Fitting a nanobody to a bacterial DUF86 protein

The target is a bacterial DUF86 domain-containing protein, or possibly one domain of it. The site is a largely helical surface near the end of the chain, together with part of an earlier helix.

Target sequence: MRRDEAYLLDILLSARRALKHVEGLSWETFETDELMQDAVMRPLEIMGEAAGHISEDFREAHPNIPWHKIIGIRNQLIHEYFRINRKTVWDTIKNDLPNLIWMIEPLVPGE

Starting nanobody: QVQLVESGGGLVQPGRSLRLSCAASGYIKSRNGYAWYRQAPGKQRELVASIFTDGWIYYADSVKGRFTISRDNGKNTVYLQMNSLKPEDTAVYYCNVNNNDYWGQGTQVTVSS

Structure prediction before any mutation:
Amino acid sequence: MRRDEAYLLDILLSARRALKHVEGLSWETFETDELMQDAVMRPLEIMGEAAGHISEDFREAHPNIPWHKIIGIRNQLIHEYFRINRKTVWDTIKNDLPNLIWMIEPLVPGE
Amino acid sequence: QVQLVESGGGLVQPGRSLRLSCAASGYIKSRNGYAWYRQAPGKQRELVASIFTDGWIYYADSVKGRFTISRDNGKNTVYLQMNSLKPEDTAVYYCNVNNNDYWGQGTQVTVSS
């Protein structure tokens, strides 16, 4: 199994988990729900860390994937900054992860 | 190369239903996902729903609970059942398979009184 493929799987599964956690929520509910805010942090941390381990050659071969944004999500999760950045985290989950999943899934071996 | 043919669109009144179909042919055996997108005039194409062979399904918030994506077992066909249609659903609807850069002509859905 290729090293990049293992990290791609981590990205895929963690992005799906983050989306699942916020399913059916409004921003107004998420904004005040500290339990749900905590629940999305770990999937997003795993996603960003895994993206950071993807080889440079692989990232250059797939420039449509927003690697910088995915890797950088970890900075939005730093506890001291999260309250300021929680709308950005929410928008990333709702607006970016569905397309990320669409782009990543064919790169992970199905069998 | 993949060929995609969308059908089933039309003009309907708000509250009515439509069922869209997408036939995919060509080099699709290695494709694990199908999606429906839509594009309203002057707007960017947006992802409406996706379905993968491992059972994962996604719906955009604007259609969740009203639209249902499904695929035919063993066939290269995906469907979008659109219930409780609203004027905001007016758009050209496109299907796609993952890892494919080419689009079909789409099928027009117009929801108007």

Every structure and effect here comes from a predictive model, and real binding may differ. Residues are numbered sequentially along each chain, not by an antibody scheme.

At the start, binder A35, Y37, S50, F52 and N98 surround target W102. Binder L47, W56 and Y58 cover a nonpolar patch of target L19, P98 and I101, while binder D54, D61 and K64 form salt bridges with target R16, K94 and E23, respectively. Each step makes substitutions in the parent, the best design so far, and is compared with it.

Problem: What does N98->W do in the binder's CDR3?

Solution: Predicted affinity falls sharply. The parent's asparagine rests against target W102 and P106, but with tryptophan the model finds no convincing placement for the nanobody. The double ring may be too bulky for that space.

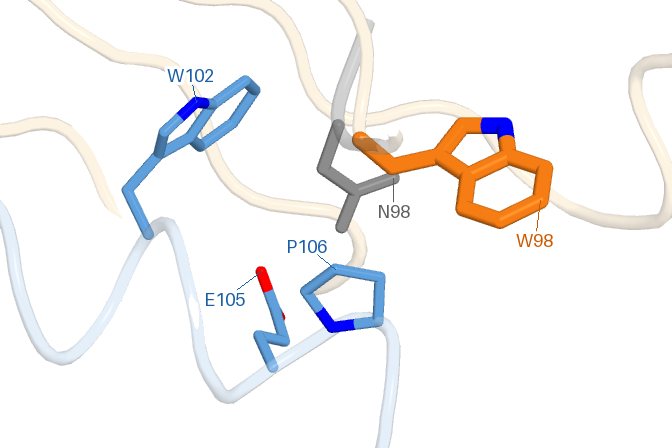
N98->W beside target W102, E105 and P106, with the old side chain gray, the new one orange and target residues blue. Dashes in these pictures mark polar contacts in a single prediction; some don't hold up in repeat predictions, and the text doesn't count them.

Problem: How does F52->W fare in CDR2?

Solution: The variant is much less likely to bind, by the model. Phenylalanine lies against target I101, W102 and E105, and enlarging it leaves the binding arrangement uncertain. Aromatic character is preserved, so size or shape is the likelier cause.

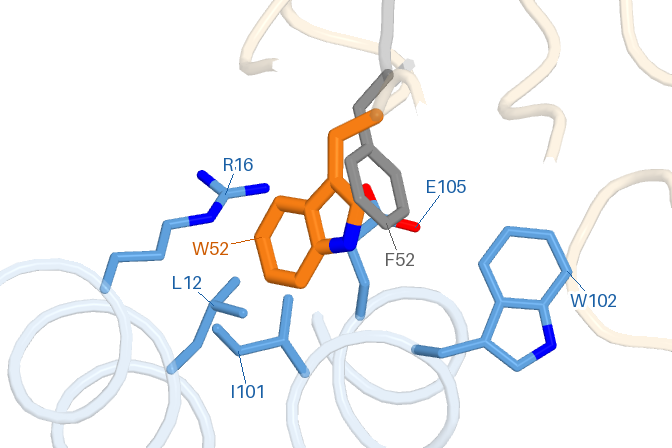
F52->W laid onto the parent's pose, near target R16, I101, W102 and E105.

Problem: What follows from K29->R/F52->A, in CDR1 and CDR2?

Solution: Predicted affinity rises, and the pair is carried forward. Neither lysine nor arginine at binder position 29 touches the target consistently. Alanine at 52 gives up target I101 and W102 but stays against E105. Relief of crowding would fit both this result and the tryptophan one, although the gain cannot be assigned to either substitution alone.

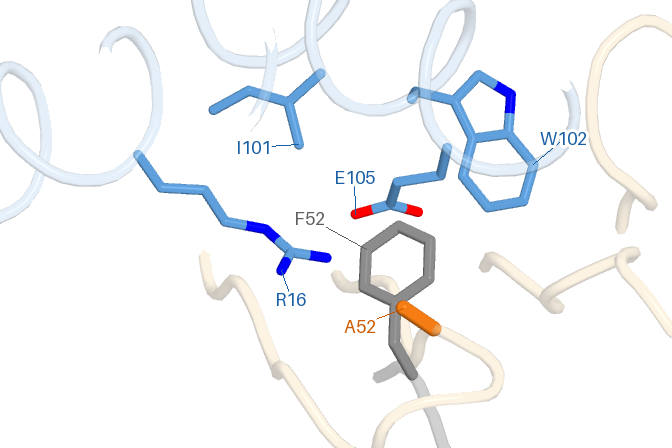
F52->A with target R16, I101, W102 and E105.

Problem: What is the effect of A35->W in CDR1?

Solution: The modelled chance of binding drops steeply. Alanine's methyl group sits directly against target W102, and the variant has no reliable docked structure. A second tryptophan probably claims room that the target's ring needs.

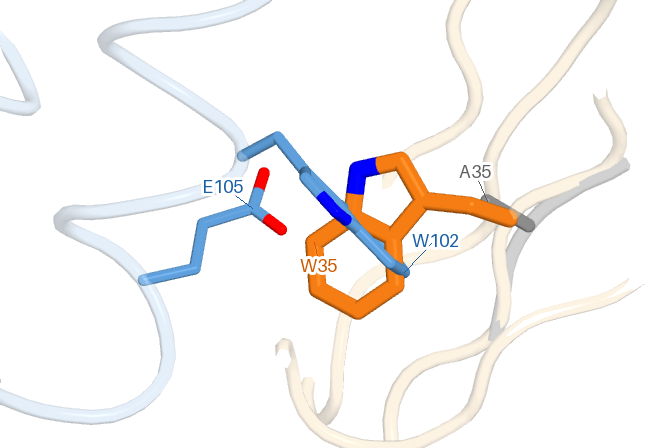
A35->W placed on the parent's pose beside target W102 and E105.

Problem: And G33->Y, nearby in the same loop?

Solution: Predicted affinity is far lower. Glycine only grazes target W102, yet with tyrosine the model cannot settle on a complex. There may be no space for a ring, or the loop may need a backbone shape that glycine adopts most easily.

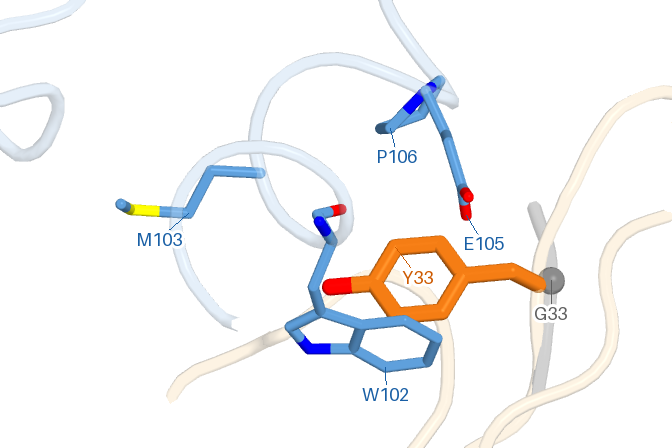
G33->Y overlaid on the parent's pose, with target W102, M103, E105 and P106.

Problem: How does A35->L compare with the parent?

Solution: By the model, it is far less likely to bind. Leucine is nonpolar like alanine and smaller than tryptophan, but no dependable fit replaces alanine's contact with target W102. Together, the two results suggest very little spare room here.

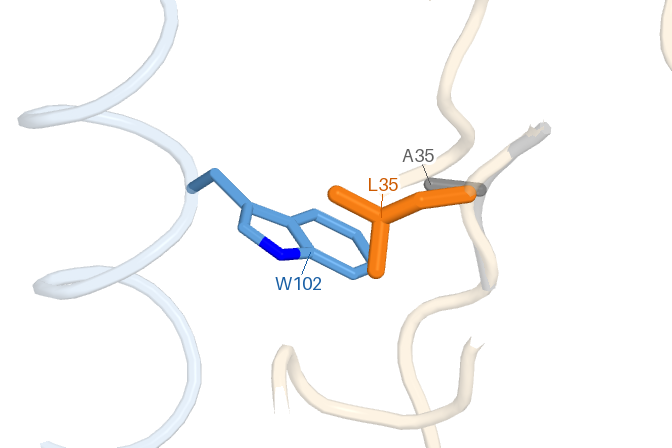
A35->L on the parent's pose, next to target W102.

Problem: What happens with N32->S in CDR1?

Solution: Predicted affinity rises, making this the new parent. Asparagine brushes target P106, whereas serine has no consistent partner, and the other changes lie elsewhere. Binder T53 gains a hydrogen bond to target E105. At target W102, binder N96 gains a hydrogen bond and N99 gains packing, while N98 loses its packing and its hydrogen bond to the target backbone. The smaller residue seems to act indirectly, perhaps by letting the loops resettle.

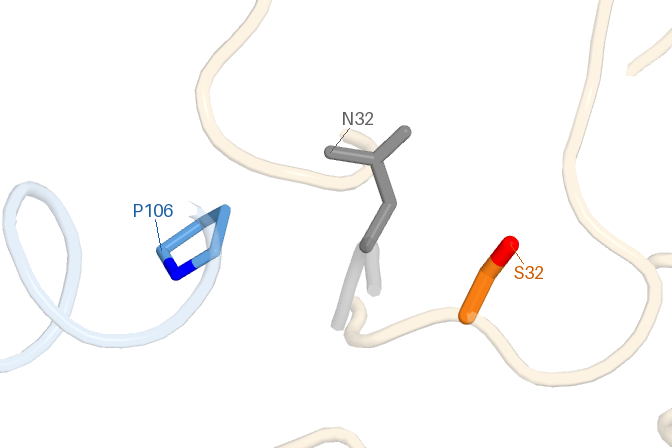
N32->S near target P106.

Problem: What does R31->I do, one position earlier?

Solution: It brings a large fall in predicted affinity. The arginine has no regular contact with the target, yet the isoleucine variant cannot be placed with confidence. The contacts do not explain this, though a nonpolar residue that branches near the backbone could alter the loop's shape.

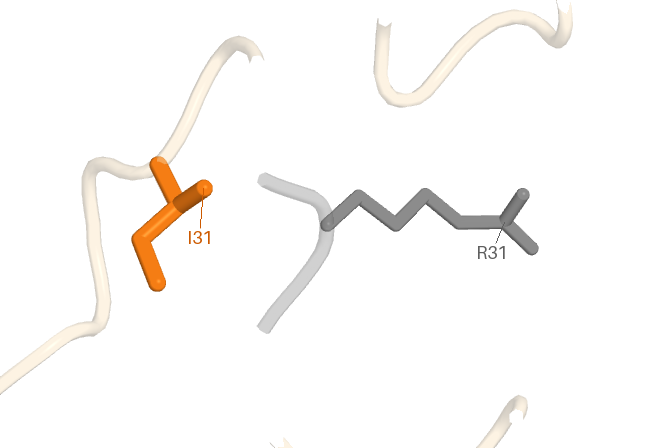
R31->I laid onto the parent's pose, with no target residue close enough to draw.

Problem: How does the binder respond to G33->F?

Solution: It becomes much less likely to bind, according to the model. Glycine's light touch on target W102 again gives way to an uncertain complex. Phenylalanine lacks tyrosine's hydroxyl, so the shared ring or the loss of glycine's flexibility is the more plausible problem.

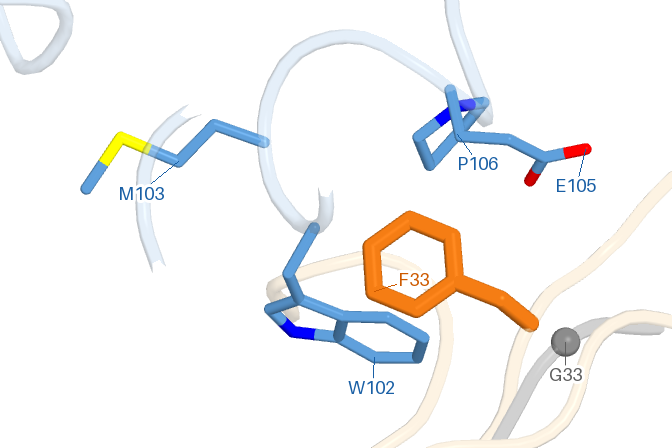
G33->F superimposed on the parent's pose, among target W102, M103, E105 and P106.

Problem: What about R31->I/N100->S, spanning CDR1 and CDR3?

Solution: Predicted affinity falls a long way. Neither original residue holds a steady contact with the target, and the variant has no clear docking position. R31->I does similar damage alone, so all we learn about N100->S is that it does not make up for it.

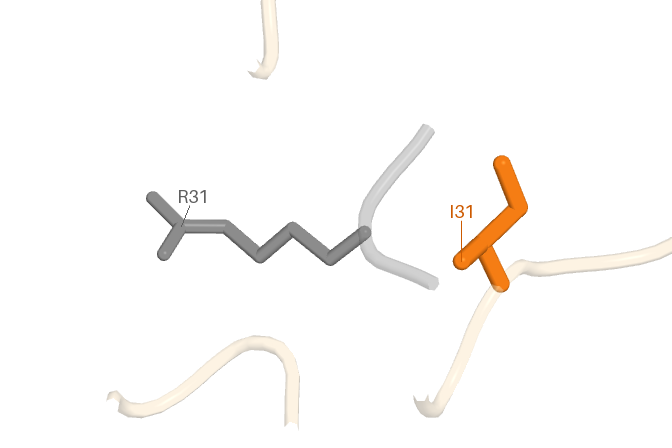
R31->I from this pair, shown on the parent's pose with no target residue within drawing range.

Problem: What comes of A35->L/N99->G, in those same two loops?

Solution: The model rates binding as far less likely. In the parent, binder A35 meets target W102 and binder N99 lies across target W102 and M103, but the variant yields no trustworthy arrangement. Glycine removes a contacting side chain, yet leucine already caused a large drop in an earlier parent and could account for this one.

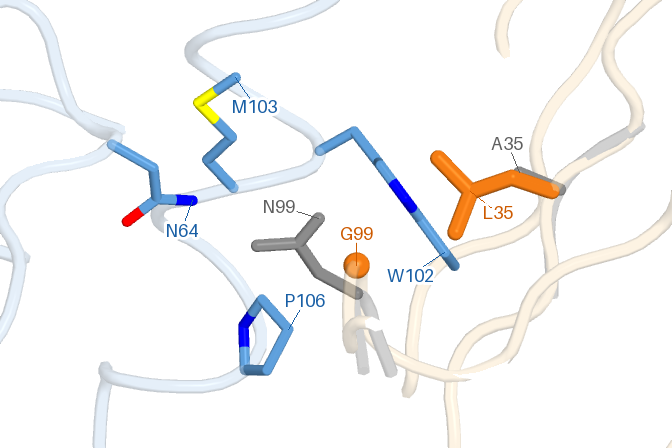
A35->L/N99->G laid onto the parent's pose, with the target's N64, W102, M103 and P106.

Problem: How does R29->L/A35->T play out within CDR1?

Solution: Predicted affinity plunges. Binder R29 skims target P106 in this parent and A35 rests on target W102, while the variant's placement is unresolved. Even threonine may be too large at 35, in line with leucine and tryptophan, but the change at 29 could also be responsible.

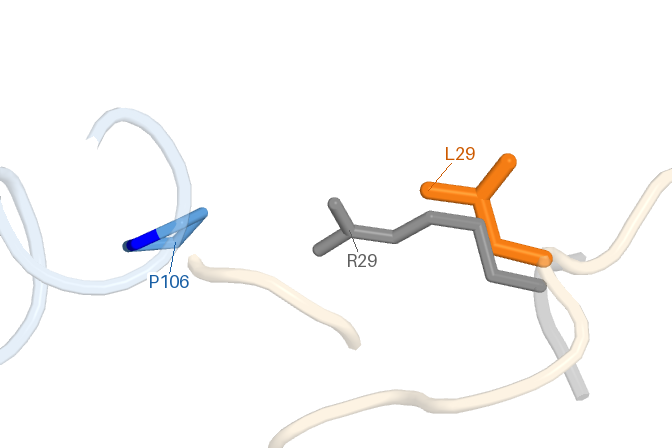
R29->L from this pair, overlaid on the parent's pose near target P106.

Problem: What does N96->I change at the base of CDR3?

Solution: The design is much less likely to bind, by the model. Asparagine both packs against target W102 and hydrogen bonds to it, whereas isoleucine can only pack. Binder Y37 also loses its hydrogen bond and packing with W102. Although tryptophan is mostly nonpolar, its ring NH and backbone can form hydrogen bonds, and N96 and Y37 appear to work together as polar partners.

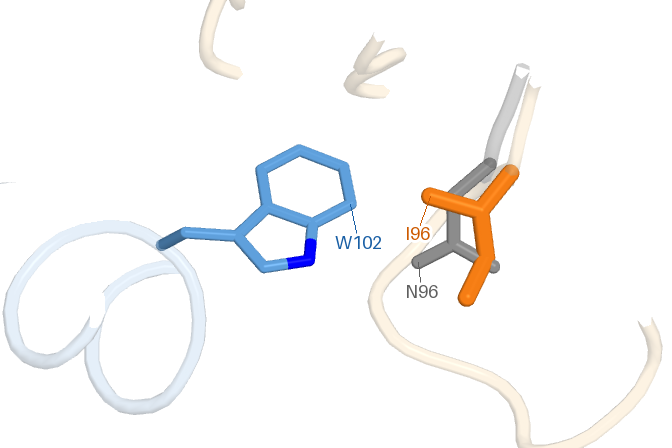
N96->I against target W102.

Problem: What is the result of W56->F in CDR2?

Solution: A steep fall in predicted affinity follows. Tryptophan spans target R16, L19 and I101, bridging the two helices. Phenylalanine keeps R16 but reaches neither nonpolar residue. The broader ring is probably needed to shield this patch from water.

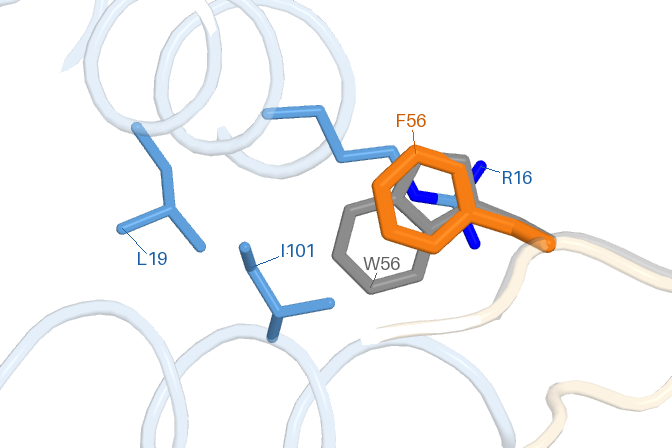
W56->F with target R16, L19 and I101.

Problem: How does T53->R fare in the same loop?

Solution: The variant is more likely to bind, by the model, and becomes the parent. Threonine packs against target E105 and hydrogen bonds to it through both backbone and side chain. Arginine keeps the backbone bond and the packing, and forms a salt bridge with E105. It also lies against target P106 and hydrogen bonds to the backbones of target E105 and V108. Its length and positive charge seem well suited to an acidic helix end, where backbone carbonyls tend to be exposed.

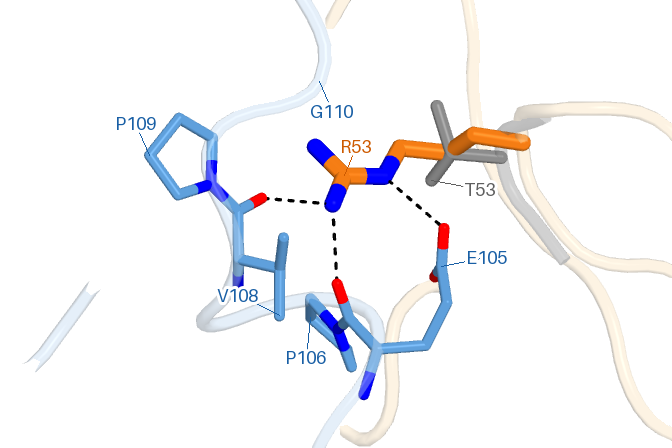
T53->R beside target E105, P106, V108, P109 and G110.

Problem: What does N99->I do in CDR3?

Solution: Predicted affinity falls. Asparagine lies on target W102 and M103, but isoleucine contacts target P106 instead. Binder N98 regains its packing and backbone-directed hydrogen bond at target W102 and adds a hydrogen bond to target E105. Meanwhile, binder R53 loses the bond from its own backbone to E105, and N96 stops packing on W102. The loop appears to shift, with the new contacts failing to repay the losses.

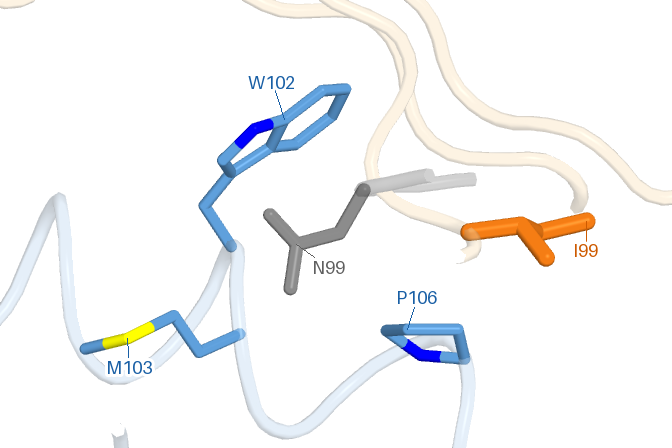
N99->I with target W102, M103 and P106.

Problem: What does G33->Y do in the current parent?

Solution: The model makes binding far less likely. Glycine still only just reaches target W102, and tyrosine again leaves the complex poorly defined. The intervening changes at binder positions 32 and 53 do not seem to have made a ring any easier to accommodate.

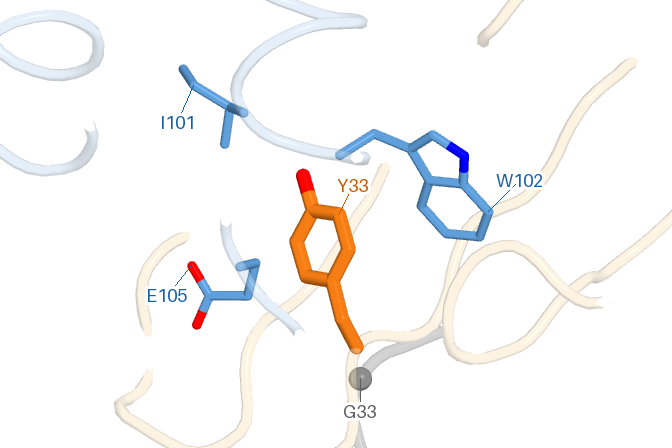
G33->Y near target I101, W102 and E105.

The best design overall carries K29->R/N32->S/F52->A/T53->R. Its interface is confidently modelled, and it is predicted to be much more likely to bind than the starting nanobody.

Final nanobody: QVQLVESGGGLVQPGRSLRLSCAASGYIRSRSGYAWYRQAPGKQRELVASIARDGWIYYADSVKGRFTISRDNGKNTVYLQMNSLKPEDTAVYYCNVNNNDYWGQGTQVTVSS

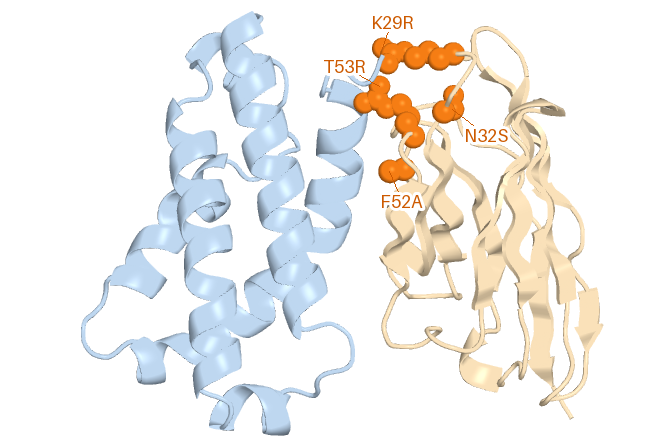
The whole final complex, with the target pale blue, the binder pale orange and side chains that differ from the start as orange spheres.

The predictions favor a binder that makes room for target W102. That means alanine at binder position 35 and glycine at 33, with S50 alongside, hydrogen-bonding side chains at 37 and 96, and asparagine at 99 lying across target W102 and M103. Serine is preferred to asparagine at 32, apparently for indirect reasons.

Around target E105 and P106, the model favors a long, positive arginine at binder position 53, with N98 against the proline. Alanine suits position 52, though it arrives together with K29->R. The nonpolar patch calls for a broad tryptophan at binder position 56, supported by L47 and Y58. The salt bridges from binder D54, D61 and K64 to target R16, K94 and E23 persist, but no step tests them.

The changes to avoid, by these predictions, are extra bulk at binder positions 33, 35, 52 and 98, isoleucine in place of the asparagines at 96 and 99, and a smaller ring at 56. Binder R31 is also best kept, even without a steady target contact.